User: The target is the YjbR protein from Pseudonocardiaceae.

Target sequence: MPPSRIGPFPRSPQWNPGAKGARRCPRPTGAPAIVSVVHGRMSAMGVSANALQAMIDGLADVRSESVRDYTAFSVHGTRFGYHWPRTATVGLKQTLSEQAALVAERPEVFEVQFTAGGFGWVVVHLEGIDADEFEELLYEAWRLSAPGELAEAHPFTPAGPR

Starting antibody Fv: VH: QVQLVQSGAEVKKPGSSVKVSCKASGGSINRLLISWVRQAPGQGLEWMGRIIPRLLSTNYAQKFQGRVTITADESTSTAYMELSSLRSEDTAVYYCASPLSFTTDSSELRPIWGQGTMVTVSS VL: DIQMTQSPSSLSASVGDRVTITCRASQGIDSYLAWYQQKPGKAPKLLIYDYDKLQTGVPSRFSGSGSGTDFTFTISSLQPEDIATYYCQQYDIMTSTFGGGTKVEIK

Predicted starting complex, target first:
């Protein structure tokens, strides 16, 4: 049996506003507390539209096309991502195995967008993802789409924590 | 297995509106991409637009922009296409469909098509 | 909107002939192209997806090829049951466009 999609997704842009413990706090796992700090706040993980734009601006040769309710990202004529501001989601090109792994591990953050052309596209809910992890996934989408020489000239450089 | 079941045939006068329903059974419509495609008698297939309910995202072909509205109701698992200011050239079979890219399954995927809804616009 | 230019609009061929239909996209569409067969009174039937992948249960005489903006659909040996209208469809994730169709008849 091929892998199947996992579970329902919280997709409302108006997620549980004001609720105490607003996200389903990940179980304490013994991992160091990883908190993405934006503007000095420590309330929740997430990637803002401004942070997304900054990450996009850090990628080589990206062209953005805005249409009615989304922006599409391309490198050298190849689509690698989409941003839907109203739901705070980004669709990213990934490998088939990475799509399956992401969706199986955290179905509340990742869901299948579609599968085509030998790639697995993933919708990422920006409110629930760590900025460092998202930046890695964004770079991978770009790398999978960029010409080989361009990708080799621009290896992934993790943003410094802190 | 998801199936798409459409509302019945309609006869409409010019200048009125029609709203065709498309009920998803065997799965939640929220997990689908629902496209609307029409075909006038003796003519080709014409993509009208689509909705991705979980992304709150709609898109319409330029030809229909301003006349078409596509919506979905998760509680009834039903998508709707409404076409306004009907003309005789809007006489067609209207299909809802969920395209190839819907699932993570292998190349064995099949697109799902509704059975079609005939809309006749005549005075 | 991406324009899909399909040609020819109709053709007539003999049983056993090789039939070729083309589609050109107004811009690059990667591999996101499908070919459909439609018989009168029926919904379209998918034959080819991702420009060259044969849908399960579709005879191997049908094939697709191409890249970028130019795509070709081939019936290697036309059969009587292949009388139909054929459509290409681009299906970029966010939008879709059909070609104008090709009516295939047997001489």
């Amino acid at each position: 049996m091929p892998p199947s999609r996992i579970g329902p997704f919280p997709r409302s842009p108006q997620w549980n506003p004001g609720a105490k413990g607003a996200r389903r706090c990940p179980r304490p796992t013994g991992a160091p507390a990883i908190v993405s700090v934006v503007h000095g706040r420590m309330s929740a993980m997430g990637v803002s539209a401004n942070a997304l734009q900054a990450m996009i601006d850090g990628l080589a040769d990206v062209r953005s096309e805005s249409v009615r309710d989304y922006t599409a990202f391309s490198v050298h004529g190849t689509r690698f991502g989409y941003h839907w501001p109203r739901t705070a989601t980004v669709g990213l090109k990934q490998t088939l195995s990475e799509q399956a792994a992401l969706v199986a591990e955290r179905p509340e953050v990742f869901e299948v967008q579609f599968t085509a052309g030998g790639f697995g596209w993933v919708v990422v809910h920006l409110e629930g993802i760590d900025a460092d992890e998202f930046e890695e996934l964004l770079y991978e989408a770009w790398r999978l789409s960029a010409p080989g020489e361009l990708a080799e000239a621009h290896p992934f450089t993790p943003a410094g924590p802190r | 297995q998801v199936q798409l079941v459409q509302s019945g045939a309609e006869v409409k006068k010019p200048g009125s509106s029609v709203k065709v329903s498309c009920k998803a059974s065997g799965g939640s419509i929220n997990r689908l991409l629902i496209s609307w495609v029409r075909q006038a008698p003796g003519q080709g297939l014409e993509w009208m637009g689509r909705i991705i309910p979980r992304l709150l995202s709609t898109n319409y072909a330029q030809k229909f922009q301003g006349r078409v509205t596509i919506t979905a109701d998760e509680s009834t698992s039903t998508a709707y296409m409404e076409l306004s200011s009907l003309r005789s050239e809007d006489t067609a079979v209207y299909y809802c469909a969920s395209p190839l890219s819907f699932t993570t399954d292998s190349s064995e995927l099949r697109p799902i098509w509704g059975q079609g809804t005939m809309v006749t616009v005549s005075s | 909107d991406i324009q899909m230019t399909q040609s020819p609009s109709s053709l007539s061929a003999s049983v056993g002939d090789r039939v070729t239909i083309t589609c050109r996209a107004s811009q690059g569409i990667d591999s996101y192209l499908a070919w459909y067969q439609q018989k009168p009174g029926k919904a379209p039937k998918l034959l080819i997806y991702d420009y060259d992948k044969l849908q399960t249960g579709v005879p191997s005489r049908f094939s697709g090829s191409g890249s970028g903006t130019d795509f070709t659909f081939t019936i290697s040996s036309l059969q009587p049951e292949d009388i139909a209208t054929y459509y290409c469809q681009q299906y970029d994730i966010m939008t879709s466009t059909f070609g104008g169709g090709t009516k295939v008849e047997i001489k």

Expert: All structures and effects on binding described here are inferred by computation, not observed.

User: Numbering each chain sequentially, what happens in the first round, with VH F102Y and VL I93F?

Expert: VH F102, in CDR-H3, has no stable contact, while VL I93, in CDR-L3, rests on target Y82 and F114. The pair is favored by the calculation and becomes the baseline. The binder shifts, setting VH Y102 against target V112 and VL F93 against target F114, while VH T58 loses its backbone hydrogen bond to target R68. A ring may suit this aromatic patch better than isoleucine, but neither edit is tested alone.

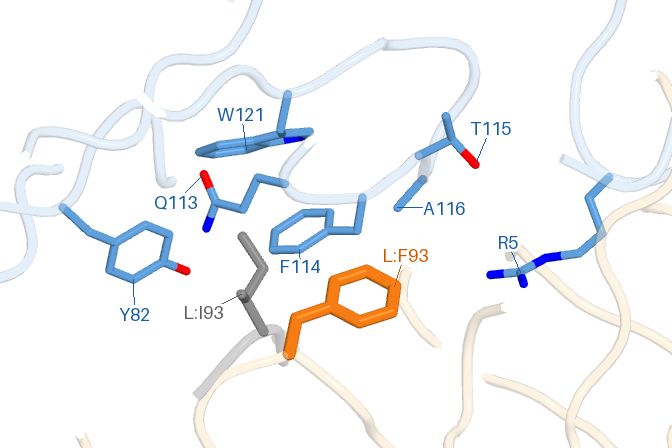
VL I93F near target Y82, F114 and W121, with the old side chain gray, the new one orange and target residues blue. Only one of the repeated predictions is pictured each time, with dashes for its possible hydrogen bonds; the text goes by what most predictions agree on, which may be fewer bonds.

User: What about VH S57V with VH T103D?

Expert: VH S57, in CDR-H2, hydrogen-bonds to target D69 and W84; VH T103 makes no lasting contact. These edits are computed to be strongly unfavorable, so the baseline stays. No reliable pose emerges. Valine lacks serine's hydroxyl, which is a plausible cause, though the added charge could also matter.

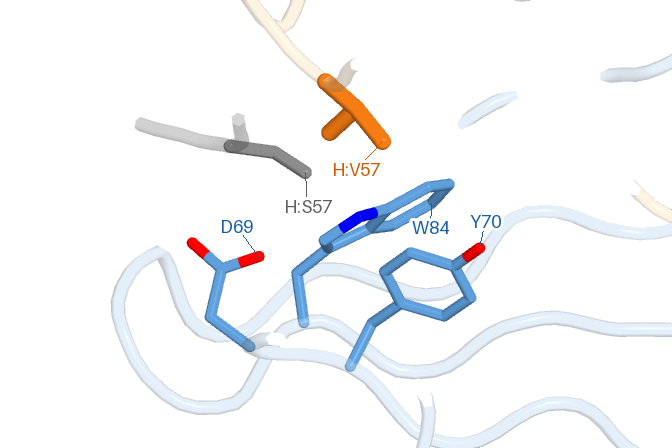
VH S57V beside target D69, Y70 and W84.

User: And VH S57V paired with VH S101T?

Expert: The serine bonded to target D69 and W84 is again replaced, now along with a CDR-H3 serine that has no regular partner. The calculation strongly disfavors this variant, and it is dropped. Its placement is uncertain too. Since the accompanying edit differs and is mild, suspicion falls on VH S57V.

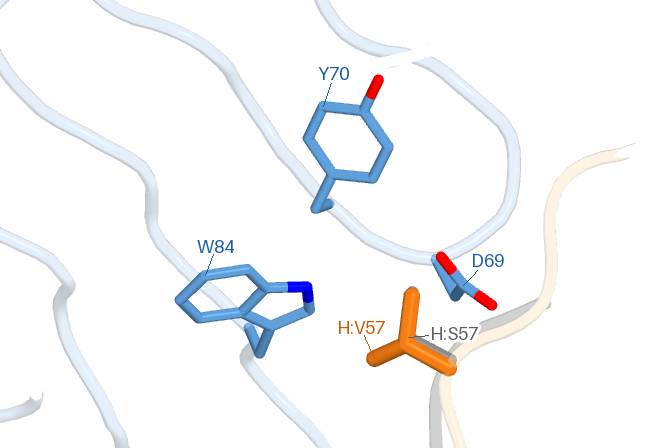
VH S57V overlaid on the earlier design's pose, with target D69, Y70 and W84.

User: How do VH S57G and VH E108D fare?

Expert: VH S57 has its bonds to target D69 and W84, whereas VH E108, in CDR-H3, holds nothing steadily. A large reduction in affinity is expected, and neither edit is kept. The complex has no dependable model. Glycine cannot crowd its neighbors, so bulk alone is an unlikely explanation at VH 57; the missing hydroxyl fits both glycine and valine.

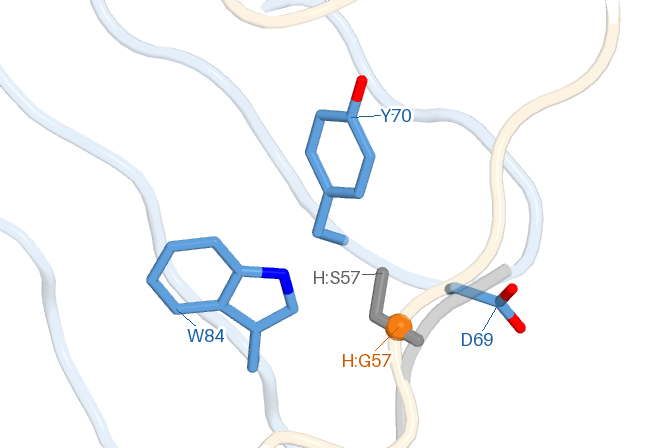
VH S57G near target D69, Y70 and W84.

User: The next round combines VH L55Y, VH S57F and VL L54F. What is predicted?

Expert: VH L55 lies against target W84 and T89, close to where VH S57 bonds to target D69 and W84. VL L54, in CDR-L2, has no persistent contact. The set is strongly disfavored by the calculation, leaving the baseline intact. With no trustworthy pose, I can only suggest that the rings crowd CDR-H2, or that losing the serine is enough.

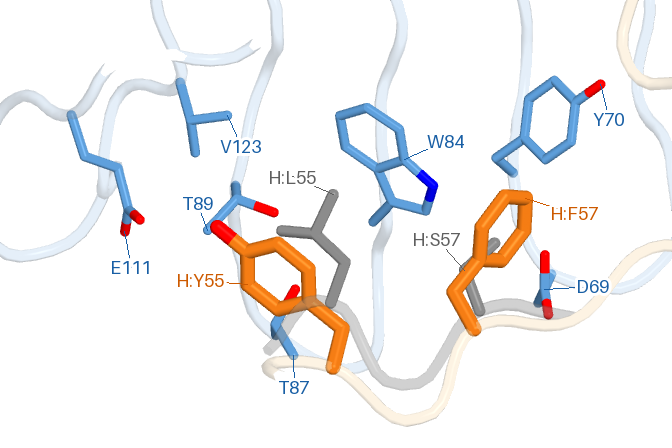
VH L55Y and S57F laid onto the earlier design's pose, near target D69, W84 and T89.

User: What do VH T104K and VH S107G do?

Expert: Both positions are in CDR-H3, and neither engages the target consistently. The edits are expected to reduce affinity and are discarded. VH K104 finds no partner, and VH G107 only grazes target T115. The contacts don't explain the decline, although glycine might loosen the loop.

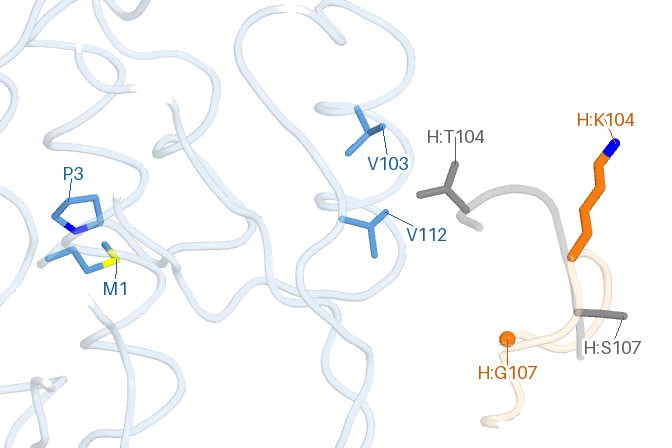
VH S107G and T104K, with target M1, P3, V103 and V112.

User: How about VH N59T, VH Y102R and VL Q55S?

Expert: VH N59 brushes target Y70, VH Y102 rests on target V112, and VL Q55 has no firm contact. This combination is computed to be unfavorable, so the baseline holds. VH T59 and VL S55 behave like their predecessors, while VH R102 hydrogen-bonds to target T115. In the shifted pose, VL D92 gains a salt bridge to target R79 but loses its backbone bond to target Y82. VL F93 reaches that tyrosine, and VH L100 leaves target F114. The new polar contacts may not repay the lost packing.

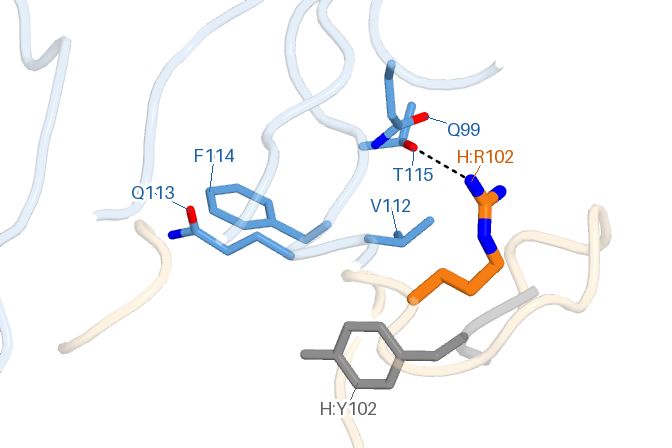
VH Y102R near target V112, F114 and T115.

User: And if the edits are VH L55I and VH R110T?

Expert: VH L55 spans target W84 and T89; VH R110, in CDR-H3, has no steady partner. Affinity is expected to fall sharply, and the pair is set aside. VH I55 keeps target W84 but not T89, and VH T110 stays unengaged. The binder moves, separating VH L100 from target F114 and breaking the backbone bond from VL D92 to target Y82. Isoleucine branches closer to the backbone and may fit less well, though the arginine could have been supporting its loop.

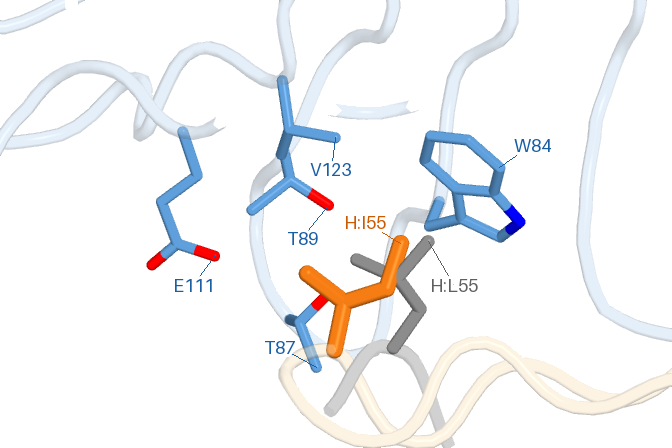
VH L55I near target W84, T87 and T89.

User: What comes of VH S57I with VL Y49Q?

Expert: VH S57 is the hydrogen-bond partner of target D69 and W84, and VL Y49 is a framework residue without a stable target contact. The result is computed to be highly unfavorable and is not carried forward. The binder cannot be placed with confidence. Valine, glycine, phenylalanine and isoleucine at VH 57 now share this outcome, always alongside other edits, and all lack a hydroxyl.

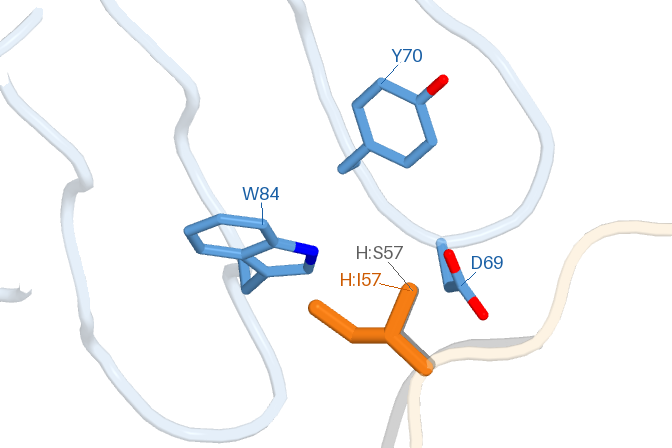
VH S57I superimposed on the earlier design's pose, by target D69, Y70 and W84.

User: This round has VH R50M, VH Y102F and VL L54Y. How does it compare?

Expert: VH R50, in CDR-H2, skims target Y70, VH Y102 sits on target V112, and VL L54 has no lasting contact. The calculation disfavors the trio, and the baseline remains. VH F102 lies against target Q113, while VH M50 and VL Y54 hold nothing. As the pose shifts, VH S57 loses its bond to target D69 and VH T58 gains one. VL F93 picks up target Y82, but VL D92 loses its backbone bond there. Removing the arginine may unsettle CDR-H2, though its effect isn't isolated.

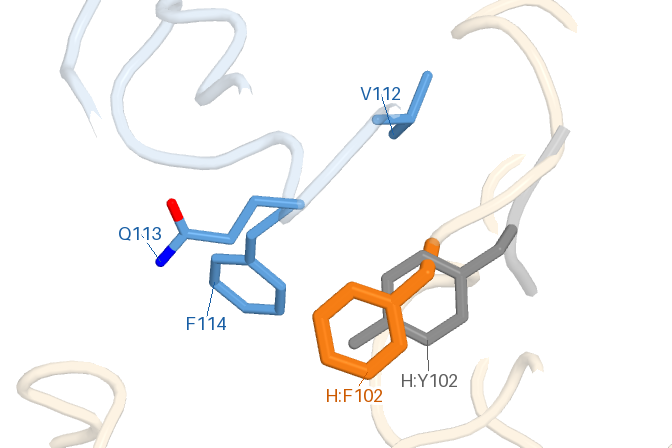
VH Y102F beside target V112, Q113 and F114.

User: What about VH L100V, VH E108L and VH R110K, all in CDR-H3?

Expert: Only VH L100 has a consistent contact, with target F114. The edits are computed to be roughly neutral, so the baseline is retained. The pose shifts and none of the new side chains engages the target. The leucine's contact therefore looks dispensable, which weakens it as an explanation for earlier declines.

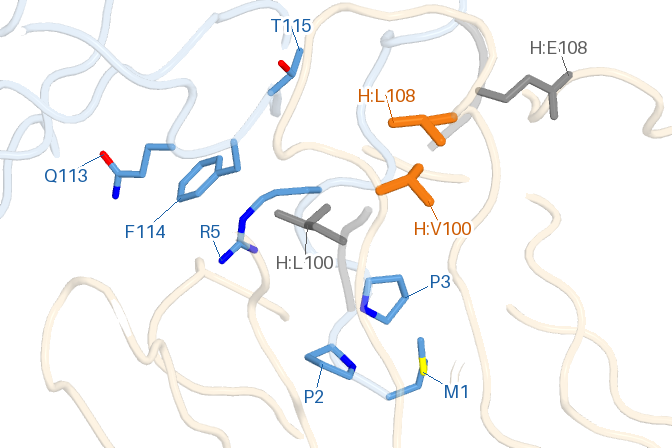
VH L100V and E108L, with target residues including R5, F114 and T115.

User: And VH L55T together with VH Y102T?

Expert: VH L55 covers target W84 and T89, and VH Y102 meets target V112. This pair is expected to reduce affinity greatly and is left behind. No convincing pose is found. Threonine offers less nonpolar surface at both sites and branches early like isoleucine, which is consistent with a preference for leucine's shape at VH 55.

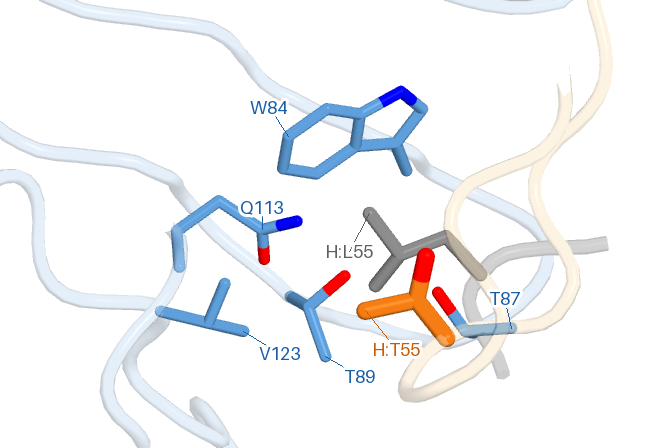
VH L55T near target W84, T87 and T89.

User: What is predicted for VH Y102F, VH D105V and VL I29D?

Expert: VH Y102 leans on target V112, while VH D105 in CDR-H3 and VL I29 in CDR-L1 have no regular partners. Together they are expected to enhance affinity, and they form the new baseline. In a shifted pose, VH F102 meets target F114 and VH V105 rests on target Q99. VH S107 settles against target T115, to which the VH T104 backbone now bonds. VL D29 has no steady contact, but VL D30 bonds to the backbone of target R79. Lost are VH L100 on target F114, VL D50 packing against target G117, and the VL D92 backbone bond to target Y82. Trading a charge for valine may let CDR-H3 lie closer, though the credit belongs to the set.

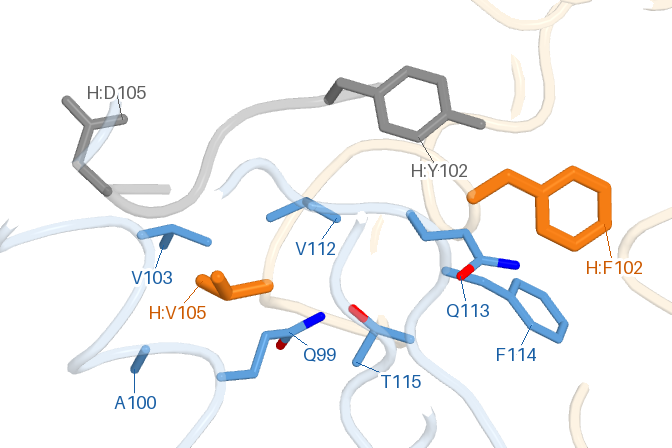
VH Y102F and D105V near target Q99, F114 and T115, with the old binder laid onto the new pose.

User: How do VH R31Y and VH P99I fare?

Expert: Neither VH R31, in CDR-H1, nor VH P99, in CDR-H3, touches the target steadily. The pair is computed to be favorable and joins the baseline. The new residues make no stable contacts either, but the pose changes. VH S101 bonds to the backbone of target Q113, the VH V105 backbone bonds to target T115, and VH N59 presses against target Y70. Meanwhile VH R54 loses its bond to the target V112 backbone, VH L55 leaves target T89, and VH S57 releases target W84. The benefit is presumably indirect, perhaps because replacing proline lets CDR-H3 reshape.

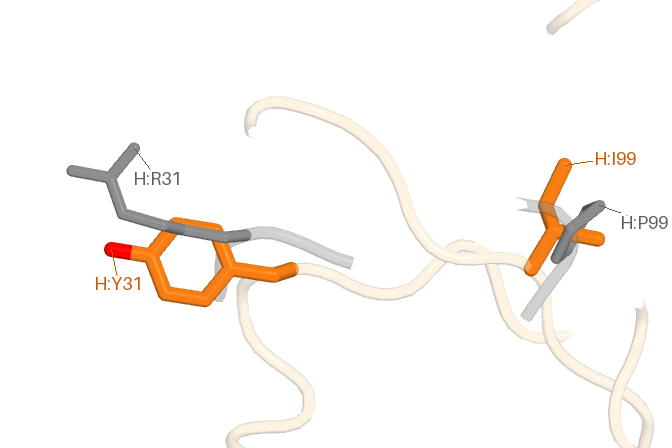
VH R31Y and P99I, with no target residue close enough to be drawn.

User: What about VH S107V and VL D29N?

Expert: VH S107 lies against target T115, and VL D29 now lightly touches target G77 and T78. Affinity is expected to stay about the same, so the baseline stands. VH V107 only grazes target T115, and VL N29 keeps the same faint contacts. With a shift in pose, VH S101 bonds to the target V112 backbone and VH F102 reaches target E111, while VH V105 loses its bond to target T115 and VL Y32 leaves target F114. These exchanges may cancel, and the charge at VL 29 seems inessential.

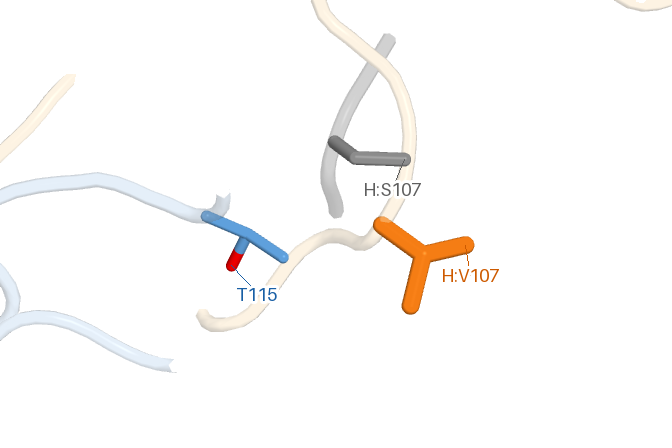
VH S107V next to target T115.

User: Which design is best overall, and what does this target want?

Expert: The best carries VH R31Y, P99I and D105V with VL I29D and I93F; VH 102 is back to phenylalanine. The calculation strongly favors it over the start and models its interface with confidence.

Final sequences: VH: QVQLVQSGAEVKKPGSSVKVSCKASGGSINYLLISWVRQAPGQGLEWMGRIIPRLLSTNYAQKFQGRVTITADESTSTAYMELSSLRSEDTAVYYCASILSFTTVSSELRPIWGQGTMVTVSS VL: DIQMTQSPSSLSASVGDRVTITCRASQGDDSYLAWYQQKPGKAPKLLIYDYDKLQTGVPSRFSGSGSGTDFTFTISSLQPEDIATYYCQQYDFMTSTFGGGTKVEIK

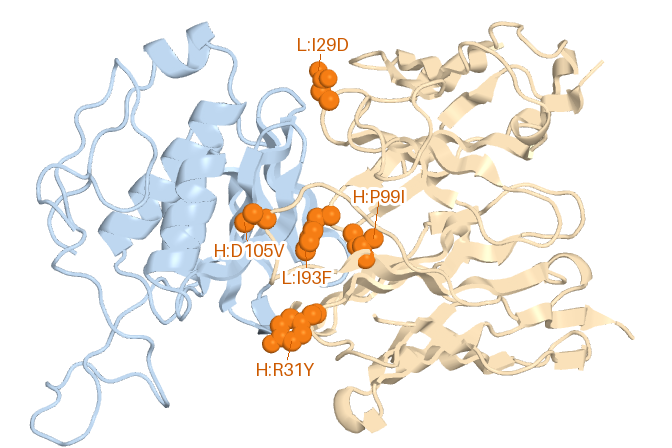
The final complex, with the target pale blue, the binder pale orange and side chains that differ from the start as orange spheres.

The predictions favor a conserved CDR-H2: a small hydroxyl side chain at VH 57 for target D69, and leucine at VH 55 against target W84. Around them, VH R54 pairs with target E111, VH L56 rests on target R86 and T87, the VH T58 backbone bonds to target R68 and D69, and VH N59 meets target Y70.

The favored design covers the target's aromatic patch with large nonpolar side chains: VL F93 on target Y82, W84 and F114, VL M94 on target Y70, Y82 and W84, and VL Y32 on target F114 and A116. Acidic VL D30 and D92 pair with target R79. CDR-H3 follows target Q113 and T115 with the small, uncharged VH S101, V105 and S107. Many of these residues were never varied, so their roles rest on modelled contacts alone.

The predictions argue against removing the hydroxyl at VH 57 or replacing leucine at VH 55, and more tentatively against arginine or threonine in place of a ring at VH 102, bearing in mind that each came with other edits.